Design review of a minibinder against phage minor tail protein G

The binder covered a largely helical surface of phage minor tail protein G from Providencia, where leucines, small residues and charged side chains lay close together, and it reached onto loops beside those helices. All structures and effects on binding described here were predicted by a model, and none is an experimental result.

Target sequence, possibly a single domain of the protein: MFLKKKEIKIGEEVIILSELTALQRAEYFELLVHQDSELENLKGHALGAKANRHGVEQLTWIVSRSIWNTDRNRDIETIYQEILDNWGDSALKAAFDTASKLSGMSNDSDPSEKEGQEAQEPESLEK

Starting binder, 87 residues: SLEEIRQDFLDFIDEFYEENEEEDPEQIEALVEEMREAVNEIIDEYIAAGNDNESDAIDDIAKAVIKLFRRYVISYSDFIKFVMRLN

At the start, the binder's third helix supplied much of the interface, with Asp56, Asp59, Lys63, Lys67 and Arg70 facing the target. The following loop contributed Val73 and Tyr76, the fourth helix Ile80 and Met84, and the second helix Gln27. Each round was built on the current lead and compared with it.

Round 1 introduced Q27K, which was predicted to be tolerated, with no clear gain. The binder's Gln27 had rested against the target's Asn107. Lysine kept that contact and also reached the target's Ser106, hydrogen bonding to its backbone. The added bond brought no evident benefit, perhaps because a flexible side chain gained little from holding a loop. The starting design remained the current lead.

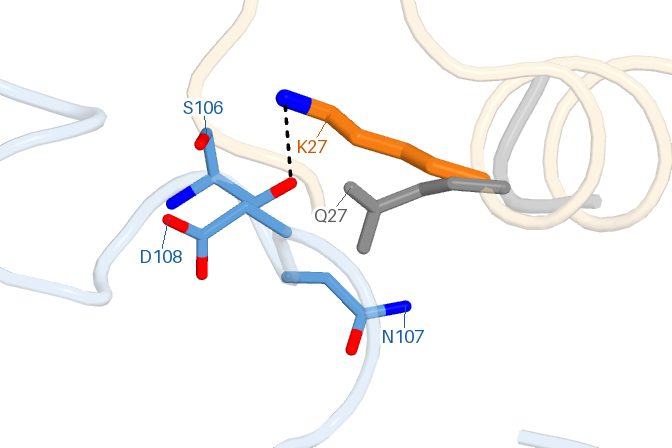
Q27K beside target Ser106, Asn107 and Asp108, with the old side chain in gray, the new one in orange and target residues in blue. Only one of the repeated predictions is pictured each time, with dashes for its possible hydrogen bonds; the text goes by what most predictions agree on, which may be fewer bonds.

With E23K in round 2, predicted affinity increased. Glu23, in the binder's first helix, had no lasting contact with the target, and lysine only grazed the target's Asp97 and Lys101. Such faint contacts did not explain the gain, although replacing a negative charge with a positive one near Asp97 may have helped at longer range. The mutation was carried forward.

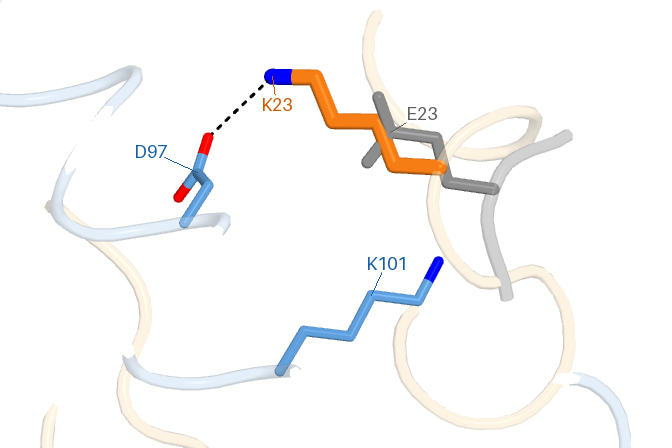
E23K with target Asp97 and Lys101.

Round 3 tested D59L and produced a large predicted loss. The binder's Asp59 had lain against the target's Lys43 and Leu47 and hydrogen bonded to the backbone of Gly44. The leucine variant could not be placed reliably on the target, so its contacts were unknown. A likely reading was that this loop needed a polar partner, since a leucine side chain can neither accept a hydrogen bond nor complement a nearby lysine. Asp59 stayed.

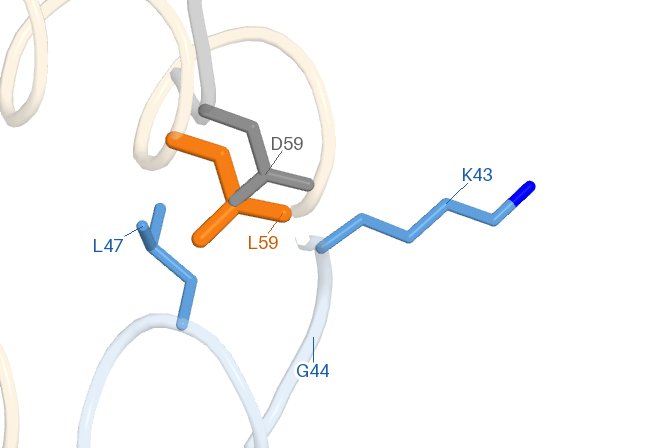
D59L with target Lys43, Gly44 and Leu47.

S77H, in round 4, was predicted to weaken binding. Ser77, on the binder's fourth helix, had been only loosely in contact with the target's Asp89 and Lys93. Histidine brushed the target's Asn52, Val56 and Asp89 without settling against any of them, while the binder's Ile80 gained packing on Asn52. The contacts gave no clear cause, though the ring may have been an awkward fit where serine had been. The mutation was dropped.

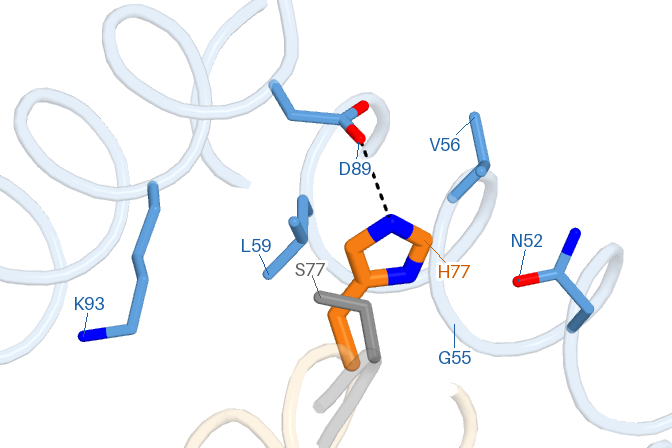
S77H among target Asn52, Gly55, Val56, Leu59, Asp89 and Lys93.

In round 5, R70E gave a large predicted gain. The binder's Arg70 had packed against the target's Leu32 and Gln35, formed a salt bridge with Asp36 and hydrogen bonded to His54. Glutamate kept the Leu32 contact, gave up the others and hydrogen bonded to the target's Gln58. The binder's Tyr76 also switched its hydrogen bond from the target's Gly55 backbone to Gln58.

Charge pairing alone would have suggested the opposite result, because Glu70 now sat near the target's equally negative Asp36. The shorter side chain and the new bonds around Gln58 plausibly outweighed that cost, as a salt bridge open to water is often worth little. This variant became the current lead.

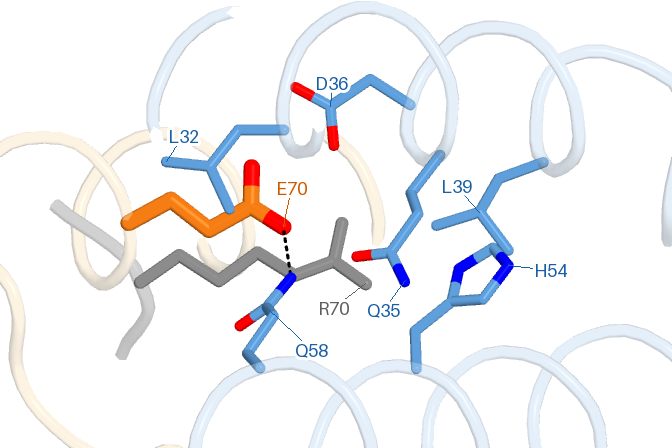
R70E with target Leu32, Gln35, Asp36, Leu39, His54 and Gln58.

Round 6 combined E22A+E33D+S75P+N87Q, and the set was predicted to be advantageous. Binder positions 22 and 33 had no sustained target contact before or after. In the binder's loop, Ser75 had only skimmed the target's Leu59, Lys93 and Phe96, whereas proline packed against them. At the binder's C-terminus, Asn87 had hardly reached the target's Gly44, while the longer glutamine lay against it and hydrogen bonded to the backbone of His45.

Proline offered a compact nonpolar ring to a largely hydrophobic patch and may also have stiffened the loop. Both new sets of contacts were plausible sources of the gain, but no mutation was tested alone. All four entered the current lead.

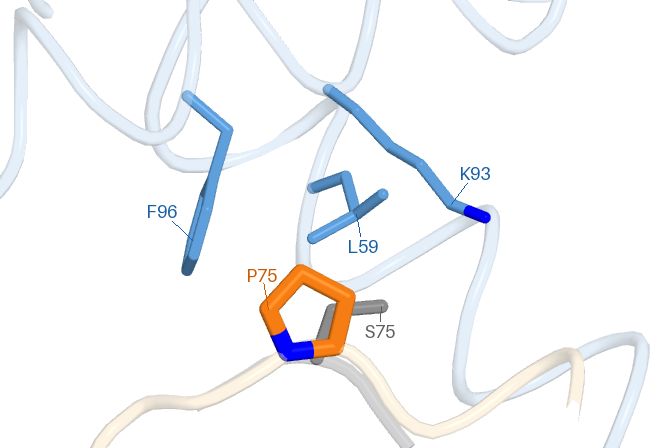
S75P against target Leu59, Lys93 and Phe96.

S77D left predicted affinity about the same in round 7. In the current lead, the binder's Ser77 hydrogen bonded to the target's Lys93. Aspartate turned that into a salt bridge but brought negative charge close to the target's Asp89, and the binder's Ile80 lost the packing on target Asn52 that it had in the lead. These effects may have cancelled, and serine was retained.

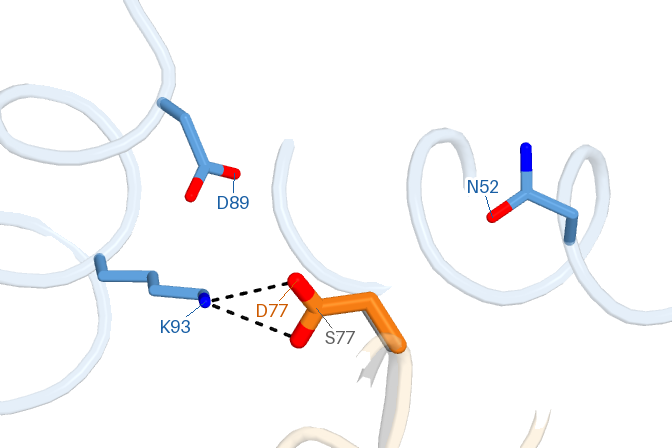
S77D with target Asn52, Asp89 and Lys93.

Round 8 tried V32A, with no appreciable change in predicted binding. Neither valine nor alanine at this position in the binder's second helix engaged the target, which was consistent with the flat result. The current lead was unchanged.

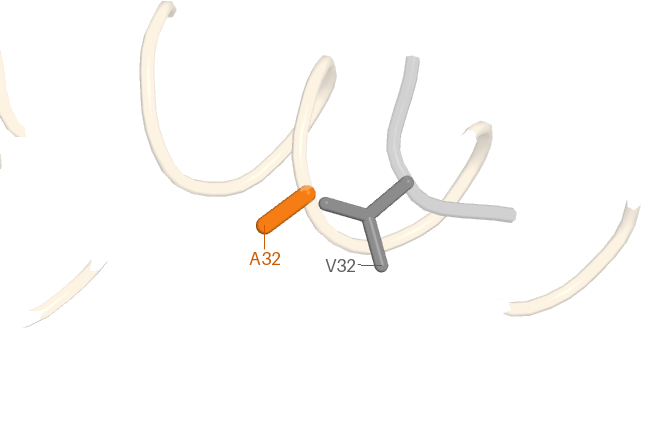
V32A, with no target residue near enough to be drawn.

E37A, in round 9, was predicted to be neutral. This position also lay in the binder's second helix, without a stable target contact in either form, so removing its charge cost no visible interaction. Glu37 was kept.

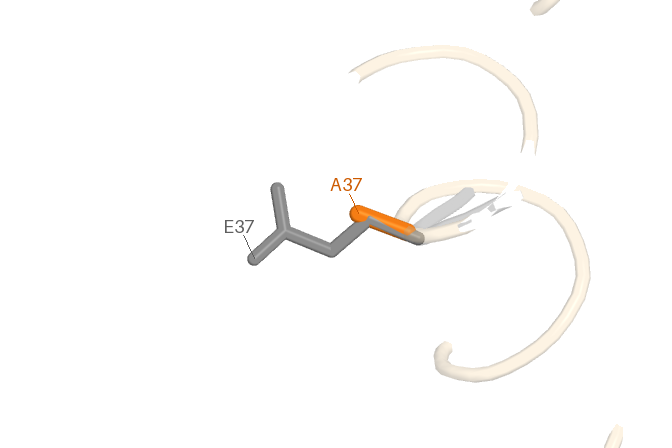
E37A, with no target residue within drawing range.

For Y72H in round 10, the prediction showed neither gain nor loss. Tyr72, at the end of the binder's third helix, had no persistent target contact. Histidine came just within reach of the target's Met105 and Lys127, apparently too lightly to matter, and was not adopted.

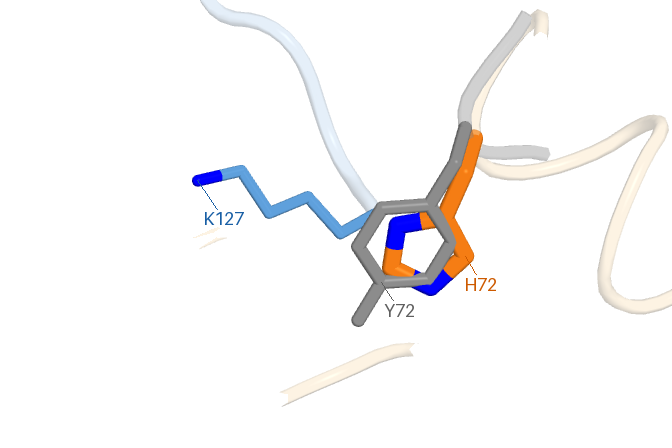
Y72H near target Lys127.

Round 11 applied Q27N+E70R+V73F+K81Q, and predicted affinity decreased sharply. The binder's Asn27 kept the contact with target Asn107 and added a hydrogen bond to its backbone, while position 81 remained off the interface. Arg70 recovered its bonds to the target's Asp36 and His54, but only packed against Gln58, where glutamate had hydrogen bonded. The binder's Val73 had sat against the target's Phe96 and Met105; phenylalanine kept Met105 but exchanged Phe96 for Tyr28 and Phe29.

Given round 5, the return of arginine was the most likely cause, although the bulkier residue at binder position 73 could have contributed. The set was discarded.

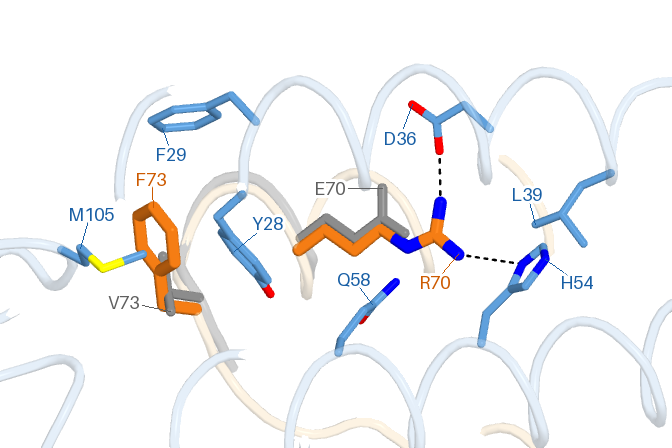
E70R and V73F with target Tyr28, Phe29, Asp36, Leu39, His54, Gln58 and Met105.

Round 12 made I74V, which was predicted to be tolerated without improving binding. Although it lay in the binder loop between the interface residues Val73 and Pro75, position 74 had no regular target contact with either side chain. The current lead kept isoleucine.

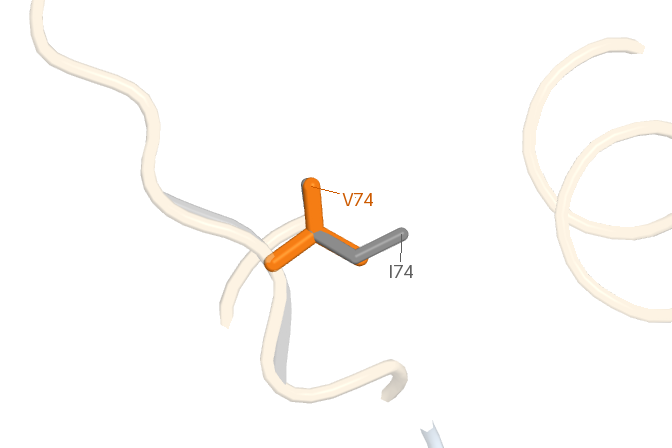
I74V, with no target residue close enough to appear.

K23E+D59S+I66A+I80E, in round 13, was predicted to be severely damaging. No dependable bound arrangement emerged, so only the former contacts could be examined. In the lead, the binder's Lys23 had lightly touched the target's Asp108 and Ser109, and Ile66 had done the same at Leu39 and Ala51. The binder's Asp59 had held the target's Lys43, Gly44 and Leu47, and Ile80 had covered Gly48, Ala51 and Asn52.

The set undid the predicted gain of round 2, removed the aspartate that leucine had failed to replace, trimmed a hydrophobic side chain and put a charge against a mostly nonpolar helix face. Any of these could have hurt, and none was carried forward.

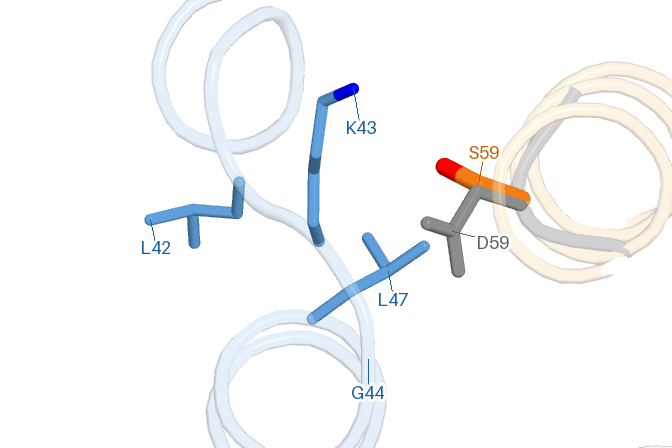
D59S, with the variant laid onto the earlier design's pose, beside target Leu42, Lys43, Gly44 and Leu47.

Round 14 brought D24L+K63W+P75W+M84F and a heavy predicted loss. The binder's Leu24 still touched target Asp108 but lacked the backbone hydrogen bond that Asp24 had made there. The binder's Lys63 had hydrogen bonded to the backbone of target Glu40 and Leu42 and packed on Leu47; tryptophan lost all of this and lay against Asp36, Leu39 and Glu40. The binder's Trp75 kept the target's Leu59 and Lys93 but lost Phe96, while Phe84 spread from Gly48 onto His45 and Ala49.

The whole binder shifted. Its Tyr76 gained contact with target Ala51, but Lys67 left Asp36, Ser77 lost its bond to Lys93, and Ile80 left Asn52. The large rings probably disturbed a close fit, though the blame could not be divided among the mutations. The current lead stood.

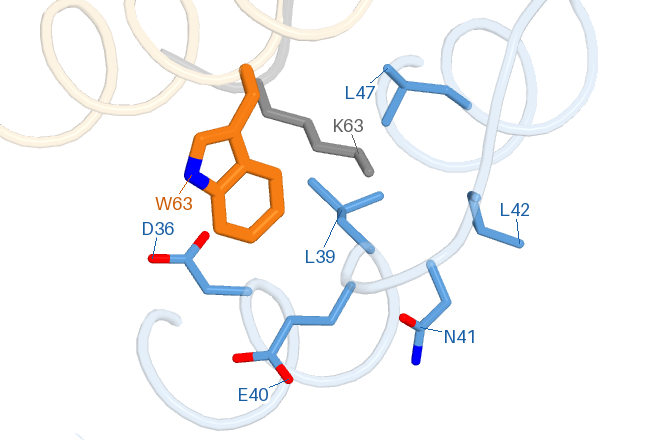
K63W with target Asp36, Leu39, Glu40, Asn41, Leu42 and Leu47.

In round 15, K23E+Q27N+E70R+D78E was predicted to weaken binding greatly. The binder's Glu23 placed a negative charge near target Asp97. Its Asn27 traded packing on target Asn107 for a hydrogen bond to the Ser106 backbone, and Glu78 lost the faint contact that aspartate had made with target Lys93. Arg70 returned to the target's Gln35, Asp36 and His54, and both it and the binder's Tyr76 were left without a bond to Gln58. The binder's Met84 gained packing on target His45.

Reversing two mutations that had each been favorable alone was the simplest explanation, although the other two were not isolated. The set was not kept.

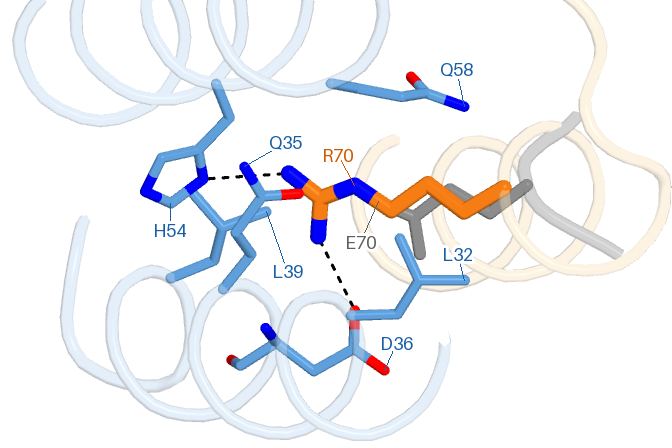
E70R with target Leu32, Gln35, Asp36, Leu39, His54 and Gln58.

Y76H, in round 16, made little difference to predicted affinity. The binder's Tyr76 had packed against the target's Gly55 and Gln58 and hydrogen bonded to the latter, whereas histidine only skirted Ala51, Gly55 and Gln58. The contacts did not explain why this cost so little, but the result suggested that the tyrosine's bond was not the main source of the gain in round 5. Tyrosine remained.

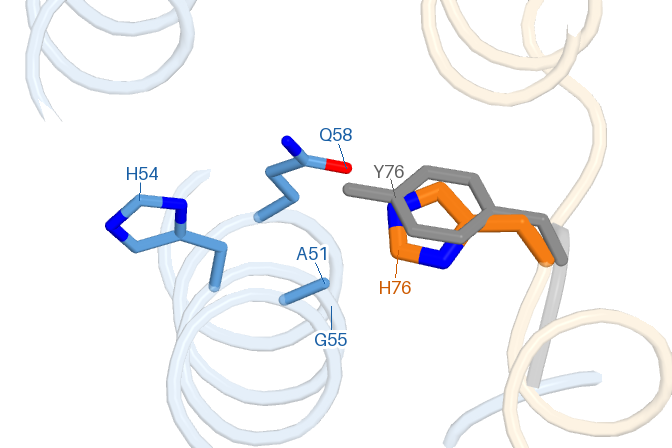
Y76H with target Ala51, His54, Gly55 and Gln58.

The best design was the lead from round 6, carrying E22A+E23K+E33D+R70E+S75P+N87Q. It was predicted to bind far better than the starting design, with a confidently modelled interface.

Final binder sequence: SLEEIRQDFLDFIDEFYEENEAKDPEQIEALVDEMREAVNEIIDEYIAAGNDNESDAIDDIAKAVIKLFERYVIPYSDFIKFVMRLQ

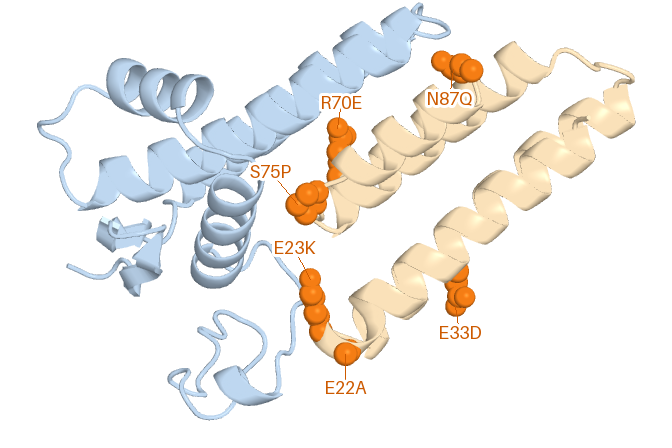
The whole final complex, with the target in pale blue, the binder in pale orange and the side chains that differ from the start as orange spheres.

For this target, the predictions favored a binder with polar partners for the Lys43 and Gly44 loop and for Gln58. The clearest preferences, each supported by a single mutation, were aspartate over leucine at binder position 59, glutamate over arginine at 70, and lysine over glutamate at 23. The binder's Asp56, Lys63 and Gln87 completed the polar contacts around the target's loop, while Lys67 lay against target Asp36, and Asp24 and Gln27 met target Asp108 and Asn107, respectively.

The modelled packing came from the binder's Val73 and Pro75 around target Phe96, and from Ile80 and Met84 over target Gly48. Compact or aliphatic nonpolar side chains appeared to suit these sites, although that evidence came only from combined mutations. Binder position 77 favored a small polar residue, serine or aspartate, over histidine, while 27, 32, 37, 72, 74 and 76 each tolerated the single substitution tried. The predictions argued against removing the binder's Asp59, restoring Arg70 for the sake of its salt bridge, or adding several large aromatic residues to the interface at once.